# Binding a DUF4286 Family Protein: Lessons from Strand 4 and the Helix

Target, a DUF4286 family protein from Sphingobacteriaceae: MILYNVTIILENEIQIEWLNWMQREQIPAIMGTDCFISSRLLKVVDSPNEGVTYCVQFISDSIQKLNEFKEKHEGLLNANTPIEFNNKVVIFPTVMEFIDNQ
Starting binder, an 80-residue minibinder: ETLIRTERFRVGDNEFEIEVFIDDDGDGKKFKFRVYANGNLVLIVSQDASDDDSEEEVDEFLQQIIQIIAILNFEFTLNQ

The predicted pose of the binder on its target:
Amino acid sequence: MILYNVTIILENEIQIEWLNWMQREQIPAIMGTDCFISSRLLKVVDSPNEGVTYCVQFISDSIQKLNEFKEKHEGLLNANTPIEFNNKVVIFPTVMEFIDNQ
Amino acid sequence: ETLIRTERFRVGDNEFEIEVFIDDDGDGKKFKFRVYANGNLVLIVSQDASDDDSEEEVDEFLQQIIQIIAILNFEFTLNQ
């Protein structure tokens, strides 16, 4: 299992609008690439970052599908961002592989 | 790949260790992070490295990875 984790750091003032956009538009768009089997949105509690920190976690069961996403679709992380969030959002994608639990 | 750093920390009841490697084969420089929970390898993390692969860059990635581990810590506890 591969985790594509996107850490997002927001200014406090756009939090509600960003959450609505992320859930209604951005997550569906990324899931629509068929590179991931599930997604999860989490708020980071007690983050050392200024503002508010969220993680969106996408699970893939195929390293080939993850590589396809990174090569063909990773531009979605920035290209769909509404203008009102400009310079108020920082994103930080990280690829992780879960080790088998046996 | 070459081990360049080891970090240890605790989240709740779990002890974590991160081994940081640099791998410069084929596709440019990459950091690899091997994350152990209570001595068991639980995650492998890959990150593209900049050309200068500085200590500062490693510190920044580690800060973000530790945050992600804190989020995931819940899952490691339930699987034990």

All structures and binding effects described here were predicted by computation; none was measured.

## Strand 4 and the helix

Trial 1 made two substitutions in the binder, L41R + E75Y. L41 sat in strand 4 and E75 in the helix. The parent sequence, meaning the best design so far, was here the starting binder. Its placement on the target was too uncertain to assign contacts to either residue. The L41R + E75Y variant was predicted to bind the target worse than the parent sequence, which was kept. The new pose was no clearer. One change added a positive charge and the other removed a negative one, and the trial could not separate their effects.

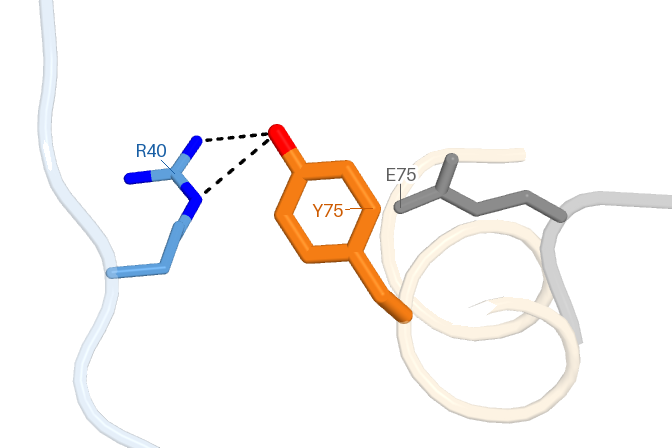
Close-up of E75Y with target residue R40, the old binder laid onto the new pose; the old side chain is gray, the new one orange and the target blue. Each close-up shows one of several predicted models, with close polar atoms joined by dashes; only those that persist from model to model count as bonds in the text.

Trial 2 substituted I71Y, in the binder's helix. I71 had no contacts that could be read with confidence. Binding to the target was the question, and the predicted result for I71Y was a loss relative to the parent sequence, which stayed in place. The pose remained unclear. Tyrosine is larger than isoleucine and carries a polar hydroxyl, and either feature may have been unwelcome.

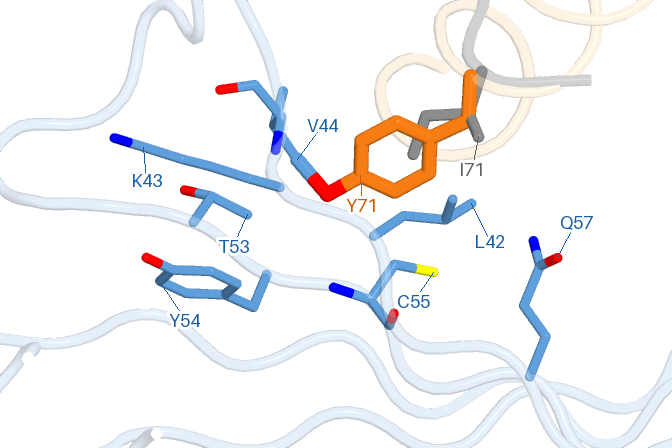
Close-up of I71Y, with target residues L42, K43, V44, T53, Y54, C55 and Q57.

Trial 3 moved to strand 4 with V45E. Again, the old residue's partners could not be identified reliably. Against the target, the V45E variant was predicted to perform worse than the parent sequence, so V45 was retained. No dependable pose emerged. The substitution put a negative charge where a small nonpolar group had been, a plausible source of the loss.

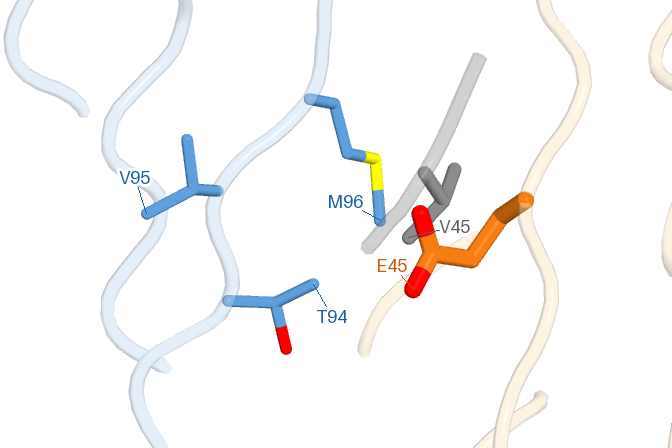
Close-up of V45E, with target residues T94, V95 and M96.

Trial 4 substituted Q67Y, in the helix. Q67 offered a polar amide, though what it touched was still unknown. Q67Y was predicted to be a loss for binding, and the parent sequence was unchanged. The interface stayed unresolved. The swap gave up the amide for a bulky aromatic ring, which may not have suited this position.

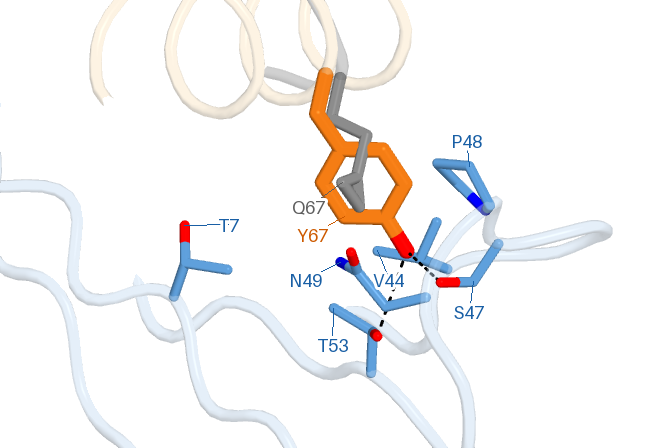
Close-up of Q67Y, with target residues T7, V44, S47, P48, N49 and T53.

Trial 5 substituted V42G, in strand 4, where V42 also lacked assignable contacts. The V42G variant showed reduced binding to the target in the prediction, and V42 was kept. The pose was no more certain than before. Glycine has no side chain and makes a backbone more flexible, so it may have served the strand poorly.

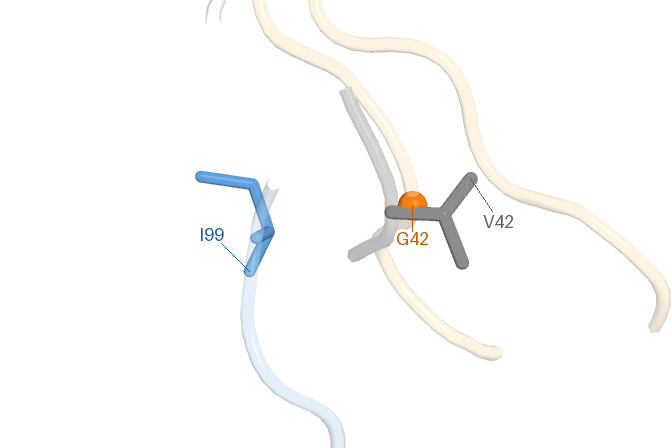
Close-up of V42G, with target residue I99.

Trial 6 returned to position 45 with V45Y, this time testing size instead of charge. The parent sequence still had V45, with no contacts that could be trusted. Set against the parent sequence, the V45Y variant was predicted to be inferior in binding, and it was dropped. Its pose was also unreliable. Tyrosine is much larger than valine, so crowding was one possible reason.

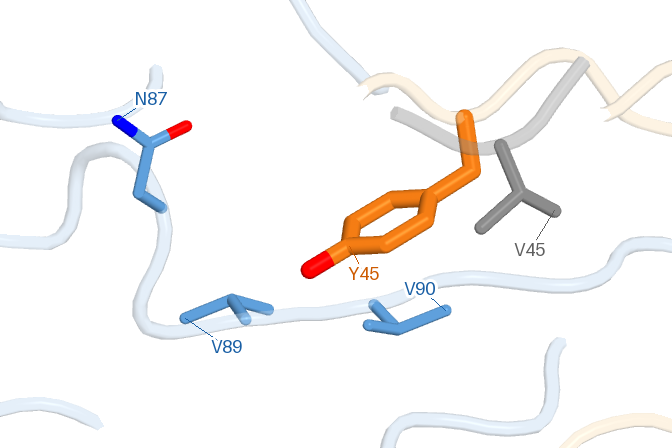
Close-up of V45Y with target residues N87, V89 and V90, the old binder laid onto the new pose.

## The helix face near F92, P48 and N49

Trial 7 substituted E60F, near the start of the binder's helix. E60 was negatively charged, and its surroundings could not be defined. The E60F variant was predicted to bind the target better than the parent sequence, and F60 was carried forward. The complex now had a pose clear enough to read, with F60 against the target's F92. An aromatic ring probably suited that aromatic neighbor better than a charged group would.

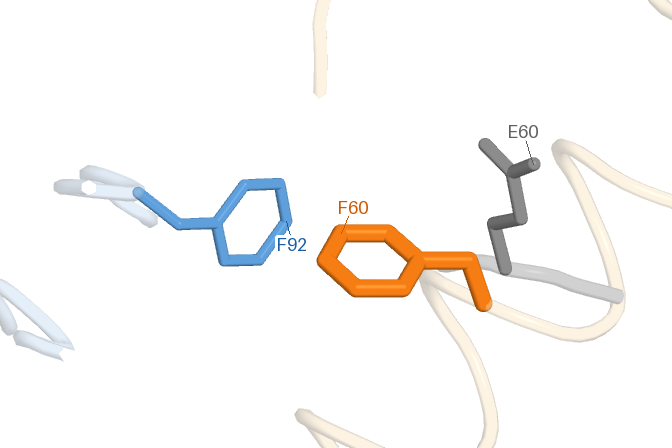
Close-up of E60F, with target residue F92.

Trial 8 substituted Q64A, one helical turn further along. In the new parent sequence, Q64 hydrogen-bonded to the target's N49 and lay against F92. Binding was examined for Q64A, and the predicted result was a large loss relative to the parent sequence, so Q64 stayed. The pose was no longer trustworthy. Alanine is too short to reach as far as glutamine and has no amide, so both contacts were probably weakened.

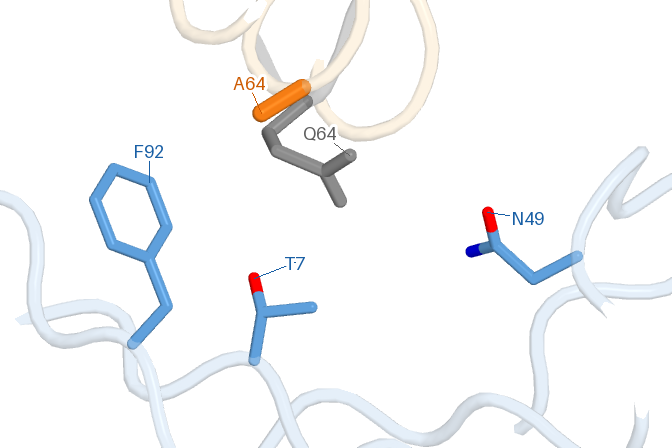
Close-up of Q64A, with target residues T7, N49 and F92.

Trial 9 combined I68V + F76Q, both in the helix. I68 touched the target's N5 and M96, while F76 rested against F98. Against the target, the I68V + F76Q variant was predicted to perform far worse than the parent sequence, and neither change was kept. The defined interface was lost. One substitution trimmed a nonpolar side chain and the other replaced an aromatic ring with a polar amide; this trial alone could not apportion the loss.

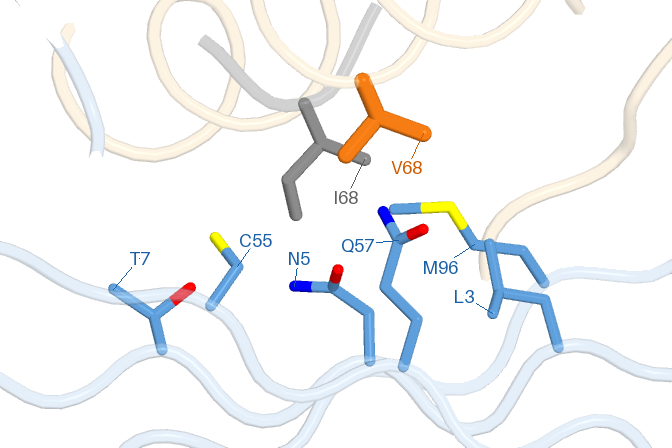
Close-up of I68V, with target residues L3, N5, T7, C55, Q57 and M96.

Trial 10 combined V42L in strand 4 with Q67E in the helix. V42 paired backbone to backbone with the target's I99. Q67 hydrogen-bonded to S47 and leaned on P48. V42L + Q67E was predicted to be a large loss for binding, and the parent sequence stood. No reliable contacts remained. Q67E brought in a negative charge and V42L added bulk, but the cost could not be assigned to either one.

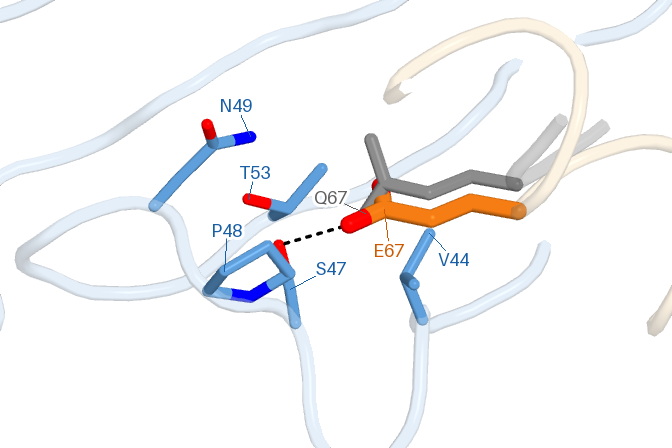
Close-up of Q67E, with target residues V44, S47, P48, N49 and T53.

Trial 11 substituted Q63F, beside Q64 in the helix. Q63 packed against the target's P48 and hydrogen-bonded to N49. The Q63F variant showed strongly reduced binding to the target in the prediction, and Q63 was retained. The binder's placement became uncertain again. Phenylalanine cannot replace the amide's hydrogen bond, which probably mattered beside a polar asparagine.

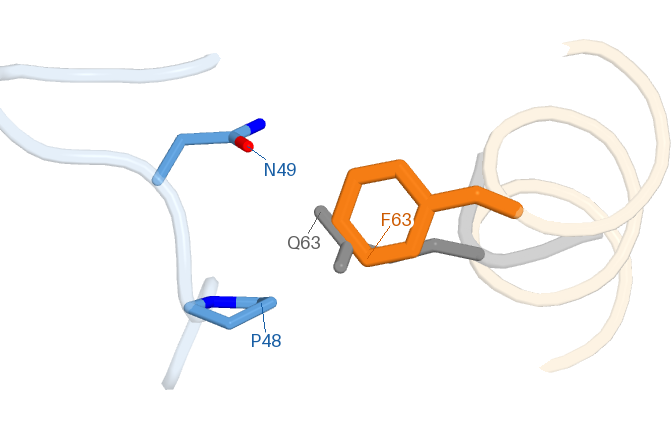
Close-up of Q63F, with target residues P48 and N49.

## Strand 4 beside M96 and F98

Trial 12 substituted L43R, in strand 4. L43 packed against two nonpolar target residues, M96 and F98. Set against the parent sequence, the L43R variant was predicted to be inferior in binding, so L43 was kept. R43 still touched both M96 and F98, but the helix residue I65 lost its contact with M96. A positive charge among nonpolar neighbors was the likely problem.

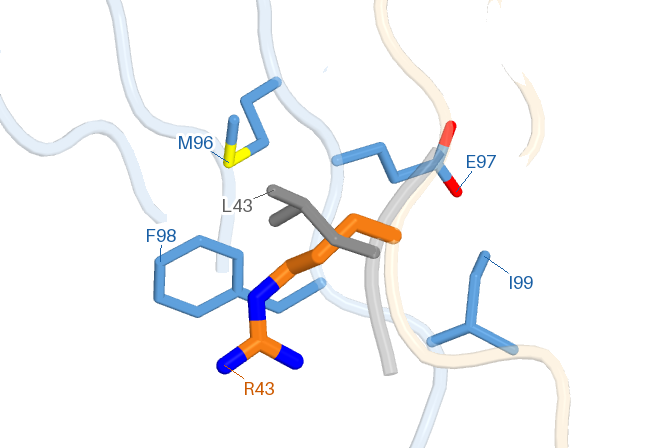
Close-up of L43R, with target residues M96, E97, F98 and I99.

Trial 13 came back to position 45 with V45A. V45 could now be seen to pack against the target's M96. The V45A variant was predicted to bind the target far better than the parent sequence, and A45 was carried forward. A45 still met M96. Elsewhere, F60 gained contact with I9 and Q67 with S47, while Q47 lost F92 and I65 lost M96. Taken with the earlier losses for glutamate and tyrosine, this suggested that the site favored a small, uncharged side chain.

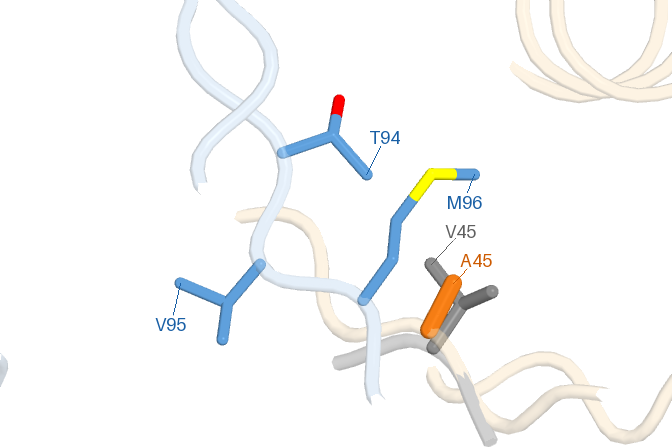
Close-up of V45A, with target residues T94, V95 and M96.

Trial 14 substituted N40K, at the beginning of strand 4. N40 made only marginal contact with the target's N101. Binding was compared for N40K, and the predicted result was near parity with the parent sequence, so the substitution was not adopted. K40 had the same slight contact with N101. With so little interaction at stake, even a new positive charge seemed to matter little.

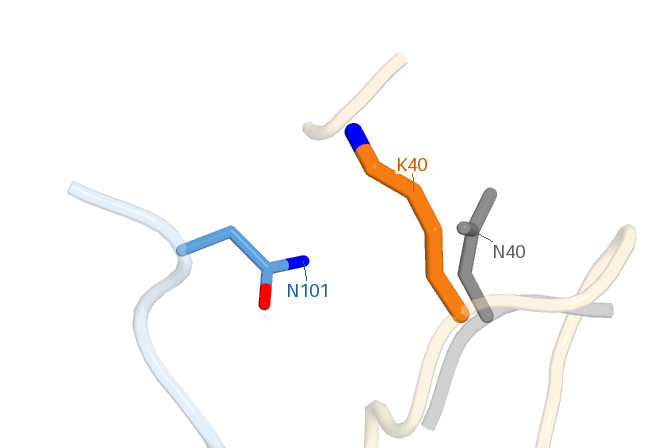
Close-up of N40K, with target residue N101.

Trial 15 combined S46V in strand 4 with I65V in the helix. S46 paired with the target's V95 through its backbone, and I65 only grazed T94 and M96. Against the target, the S46V + I65V variant was predicted to perform better than the parent sequence, and both substitutions were carried forward. V46 kept the backbone pairing, whereas V65 had no lasting contact with the target. These contacts did not explain the gain, and credit could not be divided between the two changes.

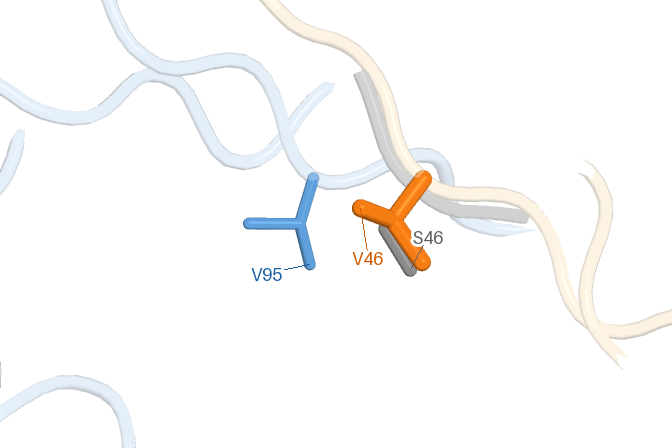
Close-up of S46V, with target residue V95.

## F61 and I68 on the helix

Trial 16 substituted F61Y. F61 packed against the target's F92. F61Y was predicted to be roughly neutral for binding, and the parent sequence kept F61. Y61 still packed against F92, and the backbone of L41 gained a hydrogen bond to N101. Tyrosine keeps the aromatic ring, which probably explains why the exchange was tolerated.

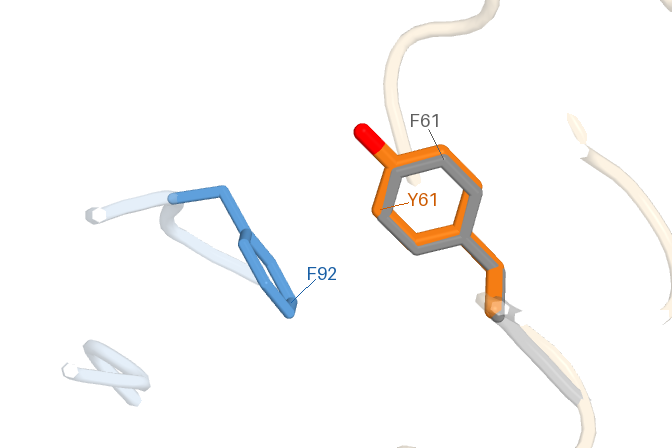
Close-up of F61Y, with target residue F92.

Trial 17 combined F61Y + I68V. In the parent sequence, F61 met F92, and I68 met N5 and M96. The double variant showed strongly reduced binding to the target in the prediction, and neither change was kept. Y61 held on to F92, but V68 kept only M96. Three other helix contacts also vanished: Q67 with S47, L72 with L3, and F76 with F98. Because F61Y alone had been roughly neutral, suspicion fell on I68V. Valine is smaller than isoleucine and may have filled the site less well.

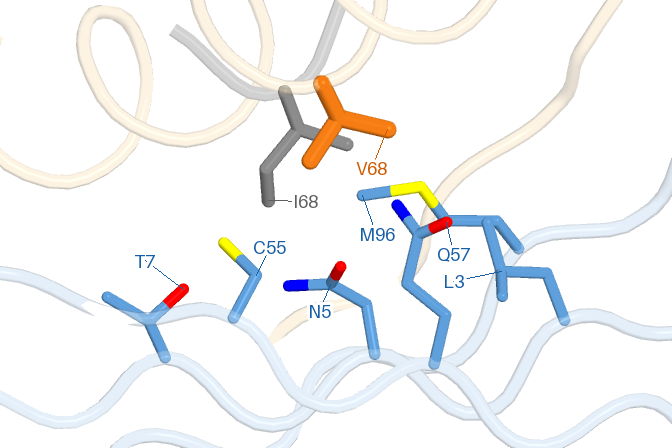
Close-up of I68V, with target residues L3, N5, T7, C55, Q57 and M96.

## Positions away from the target

Trial 18 combined E15D in strand 2 with D24G in a loop. Neither E15 nor D24 had a lasting contact with the target. Set against the parent sequence, the E15D + D24G variant was predicted to be nearly indistinguishable in binding, and it was not adopted. D15 and G24 also stayed clear of the target, which fits the small effect.

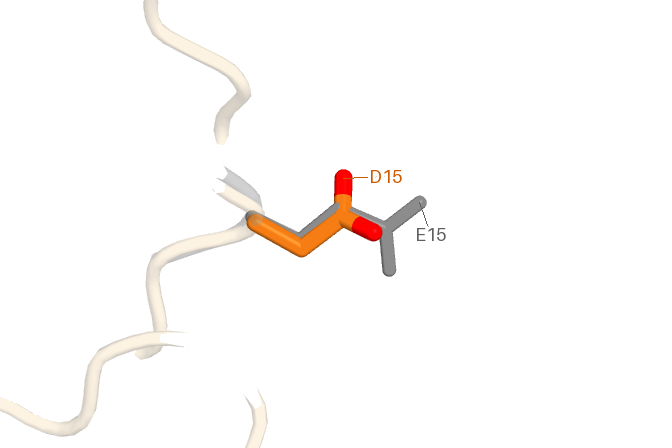
Close-up of E15D, with no target residue close enough to be drawn.

Trial 19 substituted F33L, in strand 3. F33 did not touch the target in any lasting way. The F33L variant was predicted to bind the target far worse than the parent sequence, which therefore kept F33. L33 made no steady contact either, while Q47 gained F92 and V65 gained M96. The contacts did not explain the loss; F33 might instead support the binder's own structure, but this was not tested.

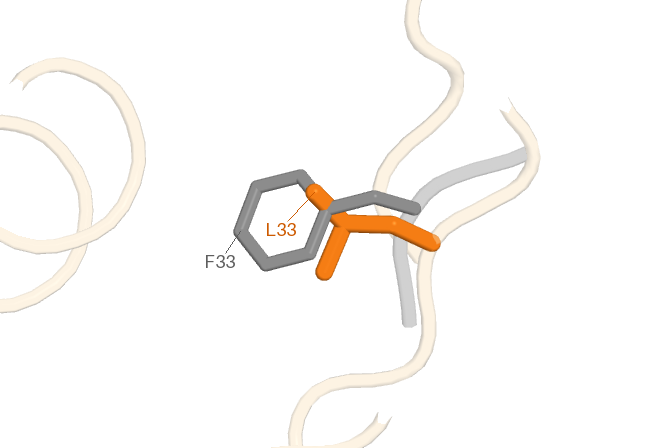
Close-up of F33L, with no target residue close enough to be drawn.

## The final complex

The best design overall was the one from trial 15, carrying E60F, V45A, S46V and I65V. Its predicted binding was far better than that of the starting binder, and its modelled interface was confident.

Final binder: ETLIRTERFRVGDNEFEIEVFIDDDGDGKKFKFRVYANGNLVLIAVQDASDDDSEEEVDFFLQQVIQIIAILNFEFTLNQ

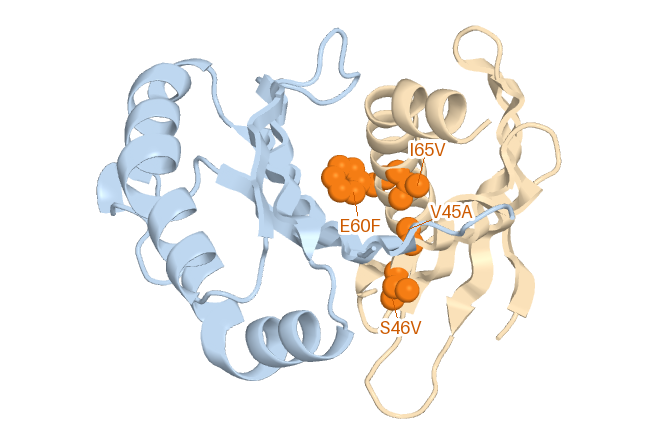
The whole final complex, with the target pale blue, the binder pale orange and the side chains that differ from the start shown as orange spheres.

## What this target wants from a binder

The predictions favor a strand and a helix working together. In strand 4, the backbones of V42, I44 and V46 pair with the target's I99, E97 and V95. Between them, L43 should stay nonpolar against M96 and F98, where arginine lost. Position 45 favors small, uncharged alanine: valine was weaker, and glutamate and tyrosine lost in the starting binder. Q47 hydrogen-bonds to T94 and to the backbone of P93, though it was never varied.

On the helix, the predictions favor aromatic side chains at 60 and 61, facing F92; at 61, tyrosine did about as well as phenylalanine. Glutamines are favored at 63, 64 and 67, near P48, N49 and S47. The case at 67 is less certain, since Q67E was tested only alongside V42L, and Q67Y only before the pose was clear. Isoleucine looks preferable to valine at 68, although I68V never appeared alone. L72 and F76 add nonpolar contacts with L3 and F98, and E75 forms a salt bridge with R40. L72 was not tested, and F76 and E75 were changed only in pairs.

The predictions advise against placing charge beside M96 and F98, adding bulk at position 45, or trading the helix glutamines for side chains without an amide. They also advise caution with F33, which mattered greatly without touching the target.